Scientist: The target is a YdhG-like domain-containing protein, with this sequence: MSYPTDPRVDDYIDALPQWQREICRAVRDLVHEADPDVVETIKRTNRPYFVLDGNVCALLAAKTHVNVFLYDGAMVPDPEGIITAGHDNKTARTVAFRRDEPINAPALVAMFRQIIANNRAGGWRKLKRDAASG
The binder is a 93-residue minibinder, and its starting sequence is the first baseline: SEEEKREKLFEKAFEELLKKYAKKFLEDEGGDVKKAVAKVYSMNDKEFGELIESEEVQEIFKKYLGRKLDDENEIYFVIEELKDEVRDKLEDQ

The predicted pose of the binder on its target:
């Protein structure tokens, strides 16, 4: 439904080619669906960021695709295999969408919810430490 | 605002990196744009990250921001973004 917006995020998205606007708007809706307390902002290189107790994700529209940067995404299960990059990295993950690629909305919302849950619990390093102890 | 100033400095650091590595990949291929583009397309993010000098990347961020990047997510996303932007910049030549 309706959620609080940052006009700078509106400006970023509104300036994009139509196919990228559609992807960015869809992902924006999904991160807010994941949790109503998500806050929008602009960070480094004028990119939309979505934050709840730490960064959740960020948007980058490149020439041929839109990247959804997943903060600490390595700690998030990906049973449907939607992550497209970062598998060699210990921490970061990316979901890229090209023109006309469908968005797996349930899977993406589930990933955002898990990142938010990890943030609320004190971050992935704390969660890893507690799992090793328990 | 101070936040806007910091974001502009980040952008300047990123643009310096983009110019540097687009030039490097083109020079490495003897000025052959198609070969340079093909080389960047053949790399995954780990391979690209190994070819760019991480110490040099951090020196440029320190030059503009006054400190190195220390968030592993952010460092990786900068590398991934740089790979995409270098490729796109080379293709536009």
């Amino acid at each position: 439904m309706s959620y609080p917006t940052d006009p700078r995020v509106d400006d970023y998205i509104d300036a994009l080619p139509q196919w990228q606007r559609e992807i960015c708007r869809a992902v924006r809706d999904l991160v807010h669906e994941a949790d109503p307390d998500v806050v929008e902002t602009i960070k480094r290189t004028n990119r939309p960021y979505f934050v709840l107790d730490g960064n959740v994700c960020a948007l980058l529209a490149a020439k041929t695709h839109v990247n959804v940067f997943l903060y600490d995404g390595a700690m998030v299960p990906d049973p449907e295999g939607i992550i497209t990059a970062g598998h060699d990295n210990k921490t970061a993950r990316t979901v890229a969408f090209r023109r006309d690629e469908p968005i797996n909305a349930p899977a993406l919302v589930a990933m955002f919810r898990q990142i938010i849950a990890n943030n609320r619990a004190g971050g992935w390093r704390k969660l890893k430490r507690d799992a090793a102890s328990g | 605002s101070e936040e806007e100033k910091r974001e502009k400095l980040f952008e300047k650091a990123f643009e310096e990196l983009l110019k540097k590595y687009a030039k490097k990949f083109l020079e490495d291929e003897g000025g052959d744009v198609k070969k340079a583009v093909a080389k960047v397309y053949s790399m995954n993010d780990k391979e690209f990250g190994e070819l760019i000098e991480s110490e040099e990347v951090q020196e440029i961020f320190k030059k503009y921001l006054g400190r190195k990047l220390d968030d592993e997510n952010e460092i990786y996303f900068v590398i991934e973004e740089l790979k995409d932007e270098v490729r796109d910049k080379l293709e536009d030549q």
None of these binders has been made or tested; the structures and the effects on binding are all computed. What's p.Phe77Leu likely to do to binding?

Colleague: Diminish it, by a clear but not extreme margin, according to the prediction. Residue 77 sits on the binder's helix 5, where Phe77 packs against the target's Phe69, Tyr71 and Ala92. Leu77 keeps only Phe69. A likely reason is that leucine is smaller and lacks the aromatic ring, so it covers less of this patch. The baseline stays as it was.

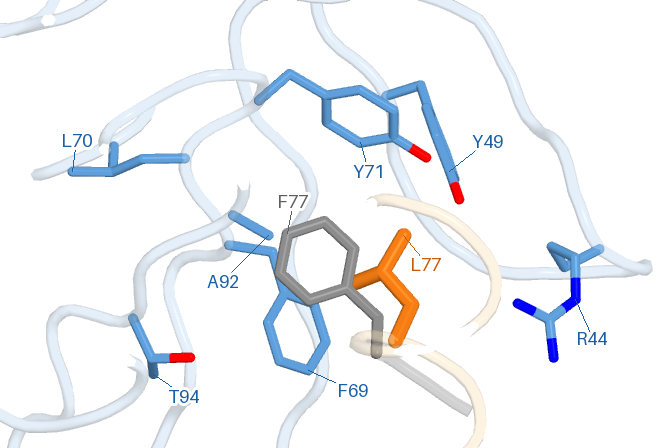
Close-up of p.Phe77Leu, with the old side chain in gray, the new one in orange and target residues in blue, including Phe69, Tyr71 and Ala92. Only one of the repeated predictions is pictured each time, with dashes for its possible hydrogen bonds; the description keeps to bonds found in a majority of the models.

Scientist: Does p.Glu3Leu/p.Leu69Met/p.Glu74Pro improve binding, or is it a liability?

Colleague: It's a serious liability in the model, which can no longer settle on a way for this mutant to dock. In the baseline, Glu3 on helix 1 lightly touches the target's Thr41 and Ile42, Leu69 in a loop has no lasting contact, and Glu74 on helix 5 packs on the target's Arg44. Proline tends to break helices, so p.Glu74Pro is a plausible culprit, but the three edits were never separated. None is kept.

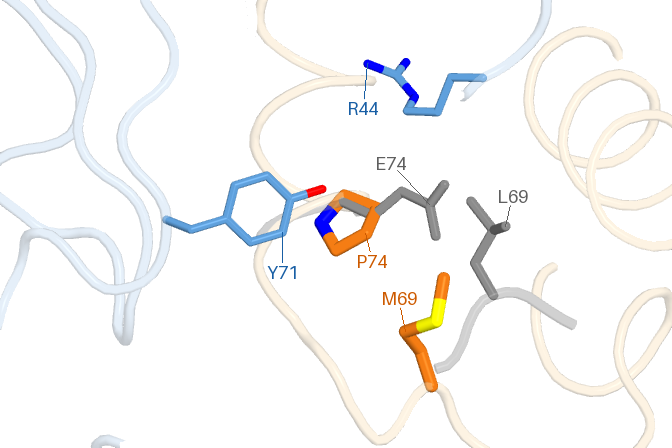
Close-up of p.Glu74Pro and p.Leu69Met, with the target's Arg44 and Tyr71.

Scientist: How does p.Glu7Trp/p.Glu11His/p.Arg87Tyr look for binding?

Colleague: Poor; binding is predicted to deteriorate badly, and the mutant has no dependable docked position. On helix 1, Glu7 packs on the target's Lys43 and hydrogen-bonds to the backbone of Arg44 and Thr45, while Glu11 brushes Thr45. On helix 5, Arg87 lies lightly against Thr64 and His65. Tryptophan's bulk at position 7 may be hard to fit, though the prediction doesn't say which edit does the harm. The baseline is unchanged.

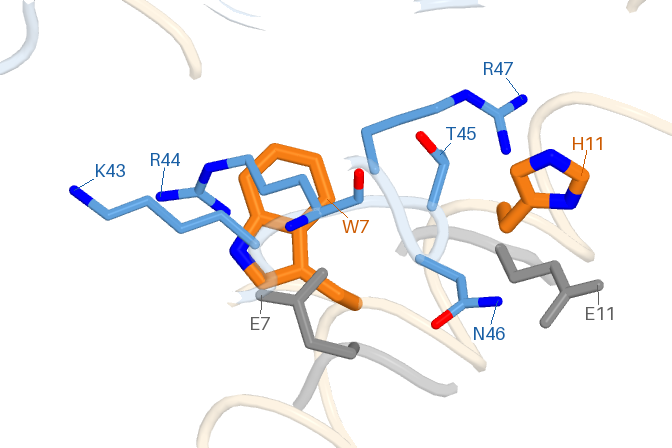
Close-up of p.Glu7Trp and p.Glu11His, laid onto the earlier design's pose, with the target's Lys43, Arg44, Thr45, Asn46 and Arg47.

Scientist: What's p.Glu72Asp/p.Asn73His/p.Asp84Ser likely to do to binding?

Colleague: Diminish it strongly, by the model's estimate. All three sit on helix 5, and this time there are new contacts to read. Glu72 gives up its hydrogen bond to the target's Thr91, and Asp72 forms salt bridges with Lys90 and Arg125 instead. His73 still packs on the target's Tyr71 and bonds to Asp72, and it adds Asn55, but it loses Ala92 and the backbone of Asp72. Ser84 loses Asp84's hydrogen bonds to His65 and Asn67, perhaps because serine is shorter and uncharged. How much each edit costs is unknown, and the mutant is dropped.

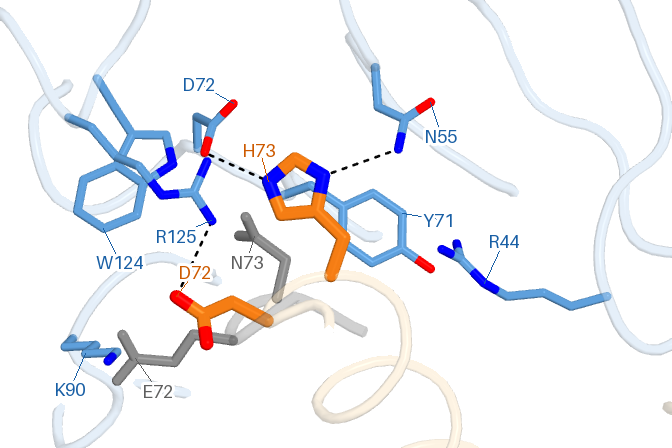
Close-up of p.Asn73His and p.Glu72Asp, with the target's Asn55, Tyr71, Asp72, Lys90 and Arg125 among the residues drawn.

Scientist: Does p.Leu69Pro/p.Asp71Met/p.Glu74Leu improve binding, or is it a liability?

Colleague: It's a liability, and a large one on the computed ranking; the mutant's placement on the target is too uncertain to read. Leu69 and Asp71 share a loop, where only Asp71 comes near the target, touching its Tyr71 lightly. Glu74 is the one with a firm contact, packing on the target's Arg44. Leucine has no charge to offer that arginine, which may contribute, but the loop edits could matter too. The baseline remains in place.

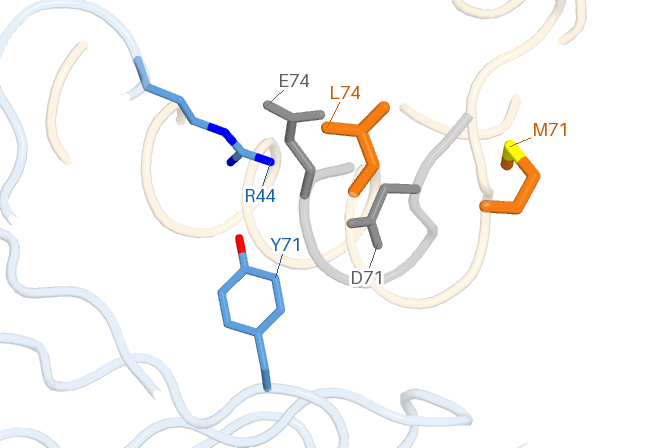
Close-up of p.Glu74Leu and p.Asp71Met, with the target's Arg44 and Tyr71.

Scientist: How does p.Glu3Met/p.Glu7Val/p.Phe77Gln look for binding?

Colleague: Poor; much weaker binding is expected, again without a trustworthy pose. The edits remove Glu3's light touch on the target's Thr41 and Ile42, Glu7's packing on Lys43 and its hydrogen bonds to the backbone of Arg44 and Thr45, and Phe77's packing on Phe69, Tyr71 and Ala92. Glutamine is polar and has no ring, so it probably suits that last patch badly. The share owed to each edit stays open, and nothing is carried forward.

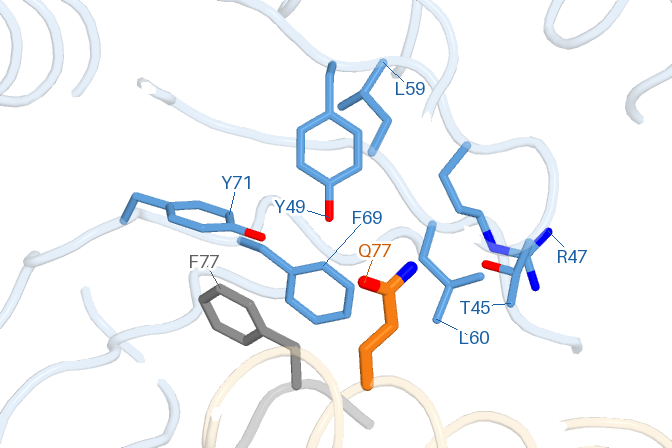
Close-up of p.Phe77Gln, laid onto the earlier design's pose, with the target's Arg47, Tyr49, Leu60, Phe69 and Tyr71 among the residues drawn.

Scientist: What's p.Glu11Pro/p.Asp71Phe/p.Asp92Ala likely to do to binding?

Colleague: Diminish it heavily, the model predicts, and no reliable docking comes out. Glu11, on helix 1, only grazes the target's Thr45, and Asp71, in its loop, only grazes Tyr71. Asp92, near the end of helix 5, does more: it forms a salt bridge with the target's Lys63. Alanine can't make that bridge, and proline may disturb helix 1, so there are at least two candidate causes and no way to choose here. The baseline holds.

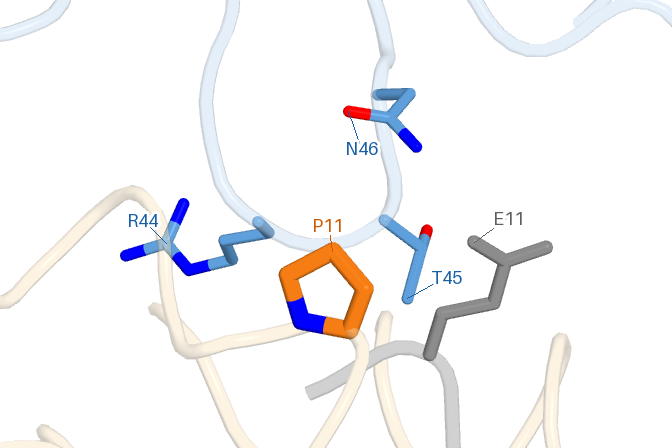
Close-up of p.Glu11Pro, with the target's Arg44, Thr45 and Asn46.

Scientist: Does p.Asn73Asp/p.Tyr76Glu/p.Asp84Glu improve binding, or is it a liability?

Colleague: Neither; it's predicted to be about neutral. Asp73 gives up Asn73's hydrogen bonds to the target's Asp72 but gains a salt bridge with Arg44. Tyr76 packs on Gly86, Asn89 and Ala92 and bonds to the backbone of Gly86; Glu76 instead bonds to Thr91 and to the backbone of Lys90, Thr91 and Ala92. Glu84 keeps Asp84's bonds to His65 and Asn67 and adds packing on Ala62 and His65. Gains and losses seem to offset each other, with all three residues now acidic on helix 5. With no gain, the mutant doesn't replace the baseline.

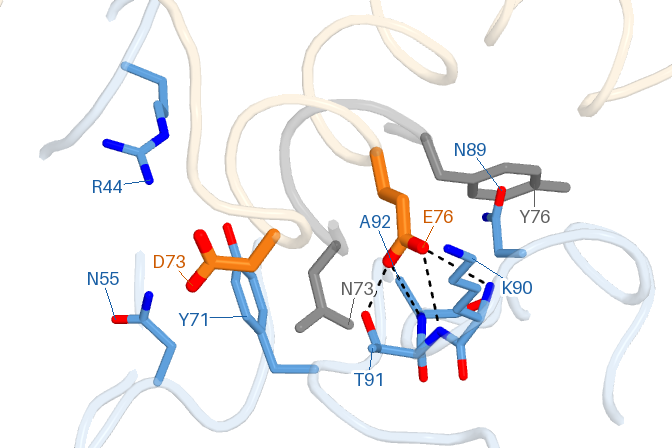
Close-up of p.Tyr76Glu and p.Asn73Asp, with the target's Arg44, Tyr71, Asn89, Lys90, Thr91 and Ala92 among the residues drawn.

Scientist: How does p.Phe77Asp look for binding?

Colleague: Poor; binding is predicted to deteriorate severely, and the model loses confidence in where the mutant sits. This is a single edit, so the effect belongs to position 77. Phe77 packs on the target's Phe69, Tyr71 and Ala92, and a small, charged aspartate is probably a bad match for so greasy a patch. Phenylalanine stays in the baseline.

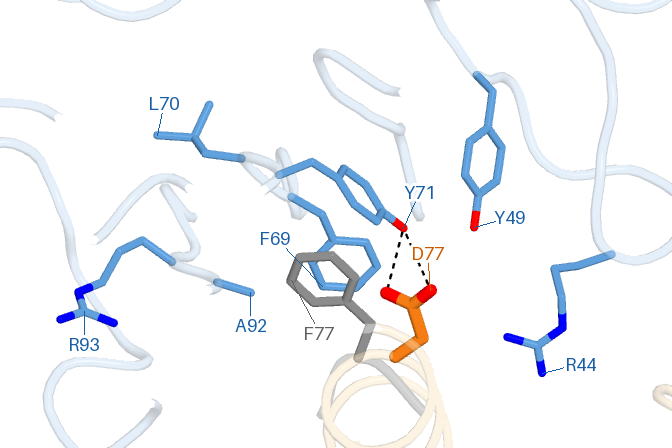
Close-up of p.Phe77Asp, with the target's Tyr49, Phe69, Leu70, Tyr71 and Ala92 among the residues drawn.

Scientist: What's p.Asp92Ile likely to do to binding?

Colleague: Diminish it, and by a lot, in the prediction, with no settled pose. Asp92 pairs with the target's Lys63 in a salt bridge. Isoleucine has no charge, so the lysine presumably loses its partner. That's a big drop for one edit near the end of helix 5. Asp92 stays.

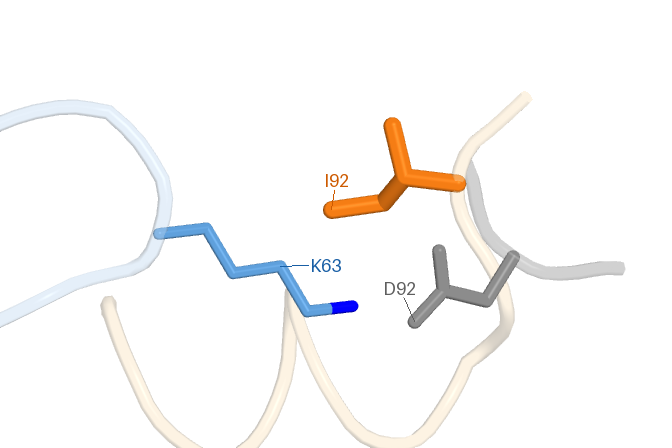
Close-up of p.Asp92Ile, with the target's Lys63.

Scientist: Does p.Tyr76Asp improve binding, or is it a liability?

Colleague: It improves binding, by a large predicted margin. In the middle of helix 5, Tyr76 packs on the target's Gly86, Asn89 and Ala92 and bonds to the backbone of Gly86. Asp76 packs on Phe69, Asn89, Lys90 and Ala92, and its side chain bonds to the backbone of Lys90, Thr91 and Ala92. A small, negative side chain probably suits this spot beside a lysine. The whole binder also shifts: Asp45 now bonds to the backbone of Gly86, and Glu53 forms a salt bridge with Lys90. So the gain may not all come from residue 76 directly. This mutant becomes the baseline.

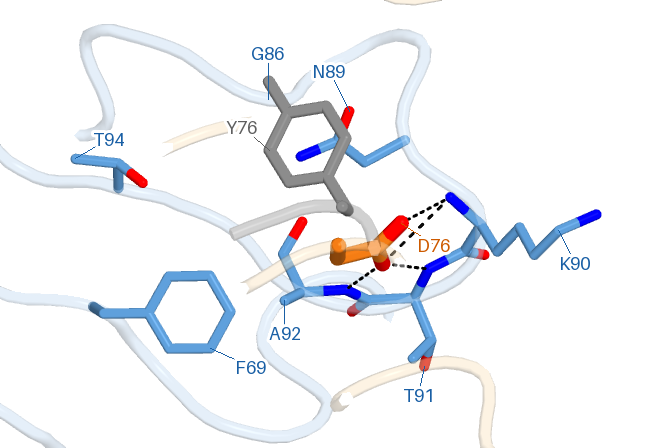
Close-up of p.Tyr76Asp, with the target's Phe69, Gly86, Asn89, Lys90, Thr91 and Ala92 among the residues drawn.

Scientist: How does p.Glu11Lys/p.Asp84Arg/p.Asp92Lys look for binding, on top of Asp76?

Colleague: Poor; far weaker binding is predicted, and the docked position becomes unreliable. In the new baseline, Glu11 packs on the target's Thr45, Asp84 packs on Ala62 and bonds to His65 and Asn67, and Asp92 still pairs with Lys63. Each edit swaps a negative charge for a positive one. Lys92 would face Lys63 with like charge, a probable source of trouble, though the other two edits may share the blame. All three are discarded.

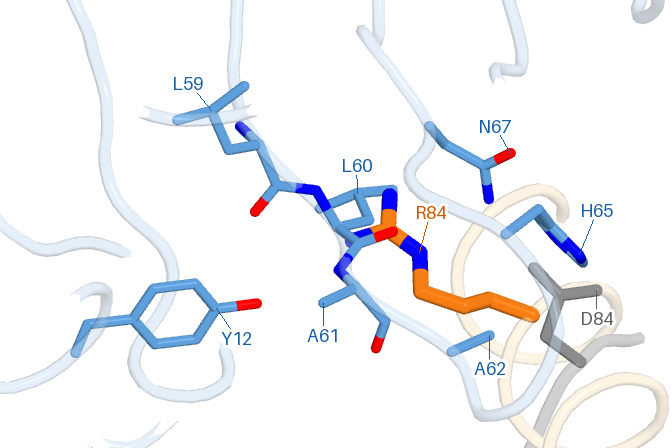
Close-up of p.Asp84Arg, laid onto the earlier design's pose, with the target's Leu60, Ala62, His65 and Asn67 among the residues drawn.

Scientist: What's p.Asn73Gln/p.Glu74Asp/p.Asp76Ala likely to do to binding?

Colleague: Diminish it, though the predicted loss is moderate beside the worst ones. Gln73 keeps a hydrogen bond to the target's Asp72 but loses the one to that residue's backbone, and it packs on Trp124 instead of Thr91. Asp74 keeps Glu74's salt bridge with Arg44 without the packing. Ala76 loses every backbone hydrogen bond Asp76 makes and is left with faint contacts. Alanine's lack of a polar group probably hurts, but the edits came together. The baseline keeps Asn73, Glu74 and Asp76.

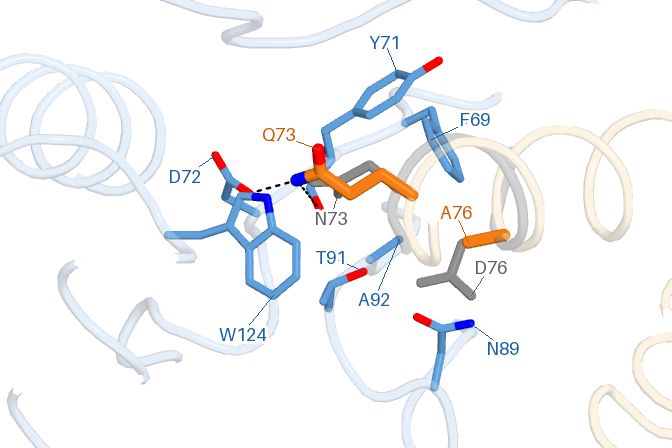
Close-up of p.Asn73Gln and p.Asp76Ala, with the target's Phe69, Tyr71, Asp72, Asn89, Ala92 and Trp124 among the residues drawn.

Scientist: Does p.Asn44Ser improve binding, or is it a liability?

Colleague: It's a liability, of moderate size in the prediction. The contacts don't really explain why. Residue 44 lies in a loop and has no lasting contact with the target as either asparagine or serine. The one listed change is elsewhere, where Glu81 on helix 5 loses its hydrogen bond to the target's Thr45. Asn44 is retained.

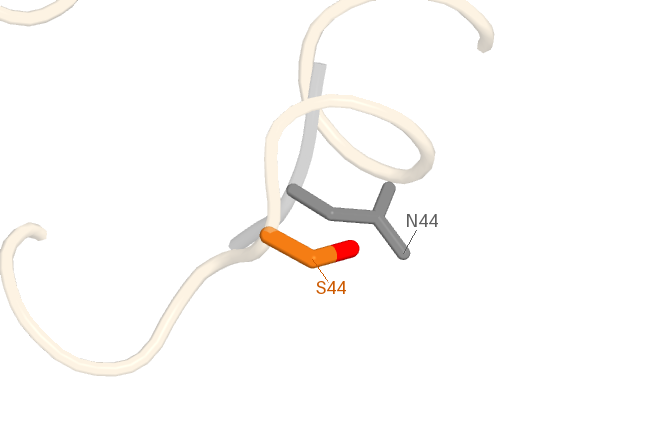
Close-up of p.Asn44Ser, where no target residue is close enough to be drawn.

Scientist: How does p.Phe14Leu/p.Phe77Leu/p.Arg87Gln look for binding?

Colleague: Poor; a steep drop is predicted, and the model finds no firm placement. In this baseline, Phe77 packs on the target's Arg44, Arg47, Tyr49, Leu60 and Phe69, and Phe14 on helix 1 packs on Thr45. Arg87 has no steady contact. Two aromatic rings are lost at once, which may be the main problem, but the mutant can't divide the cost between them. The baseline is kept.

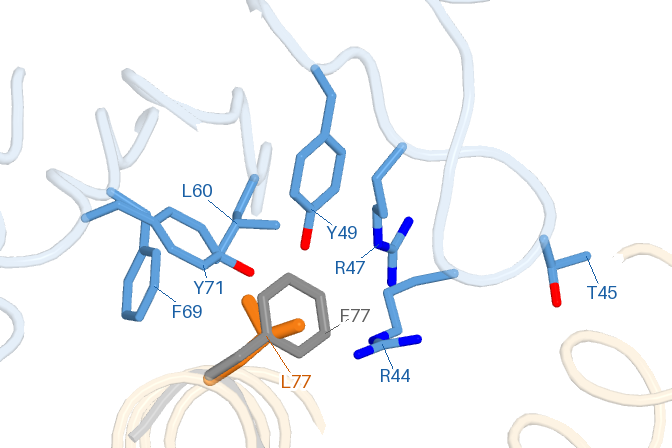
Close-up of p.Phe77Leu, with the target's Arg44, Arg47, Tyr49, Leu60 and Phe69 among the residues drawn.

Scientist: What's p.Asn73Arg likely to do to binding?

Colleague: Diminish it sharply, the model expects, with no pose it can stand behind. Asn73 packs on the target's Tyr71 and Thr91 and bonds to Asp72, both side chain and backbone. Arginine's charge might have been expected to suit Asp72, so its much greater size is the likelier problem. Asn73 stays in the baseline.

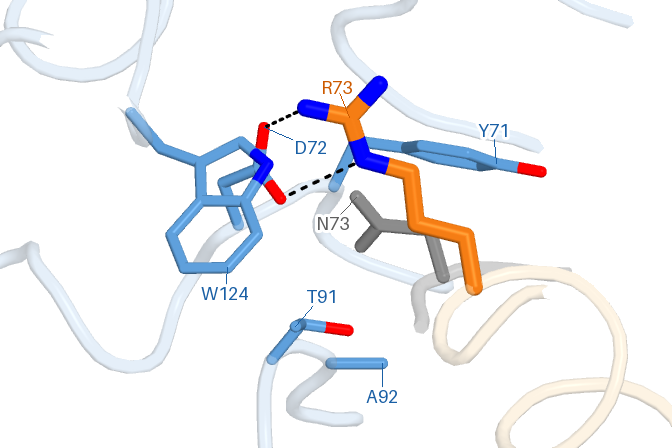
Close-up of p.Asn73Arg, with the target's Tyr71, Asp72, Thr91, Ala92 and Trp124.

Scientist: Does p.Lys5Glu/p.Glu7Ile/p.Asp45Asn improve binding, or is it a liability?

Colleague: It improves binding, by a plain margin in the prediction. On helix 1, residue 5 touches nothing steadily before or after. Glu7 gives up its hydrogen bond to the backbone of the target's Arg44, and Ile7 packs on Ile42, Lys43 and Asn46. On helix 3, Asp45 loses its bond to the backbone of Gly86, while Asn45 bonds to Asn89 and, through its own backbone, to Asp88. Removing a negative charge beside Asp88 probably helps. Nearby, Glu3 gains a salt bridge with Arg8 and a hydrogen bond to Thr41. The credit can't be split, so all three edits pass into the baseline together.

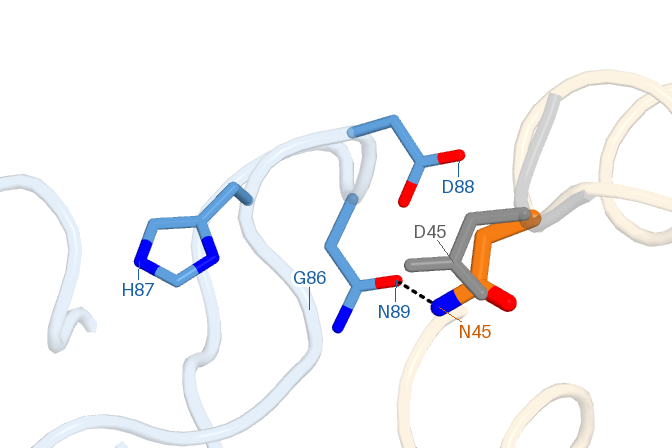
Close-up of p.Asp45Asn, with the target's Gly86, His87, Asp88 and Asn89.

Scientist: Which design is best overall, then, and how does it differ from the start?

Colleague: It's this last mutant, which carries p.Lys5Glu/p.Glu7Ile/p.Asp45Asn/p.Tyr76Asp and is predicted to bind far better than the starting design. Its sequence: SEEEERIKLFEKAFEELLKKYAKKFLEDEGGDVKKAVAKVYSMNNKEFGELIESEEVQEIFKKYLGRKLDDENEIDFVIEELKDEVRDKLEDQ

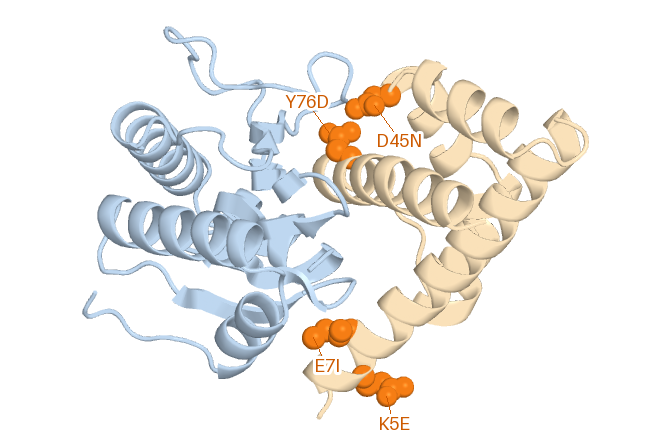
The whole final complex, with the target in pale blue, the binder in pale orange and the side chains that differ from the start as orange spheres.

Scientist: So what does this target want from a binder?

Colleague: The predictions favor a helix 5 that carries most of the interface, with helices 1 and 3 in support. Position 77 calls for a large aromatic: phenylalanine covers the target's Phe69 and its neighbors, leucine alone is worse, and aspartate alone is far worse. Position 76 favors a short acidic residue that can bond to the backbone of Lys90 to Ala92. Glutamate there was only part of a neutral mutant, and alanine part of a worse one.

Position 73 favors asparagine, which bonds to the target's Asp72; arginine alone is heavily penalized. Position 92 wants a negative charge for Lys63, since isoleucine alone costs a great deal. Positions 84 and 74 look best left acidic, facing His65 and Asn67 in one case and Arg44 in the other, but their edits always came with others, so that advice is less certain.

On helix 1, isoleucine at position 7 suits Ile42 and Lys43, and Glu3 can reach Arg8. On helix 3, asparagine at position 45 sits well by Asp88 and Asn89. Those lessons rest on one combined mutant.

What to avoid, on these predictions, is a polar or charged residue at 77, a positive or uncharged one at 92, and a bulky one at 73. Proline within helix 1 or helix 5 also looks risky, though it was only tried alongside other edits. And Asn44 is a reminder that a residue with no steady contact can still matter, for reasons the contacts don't show.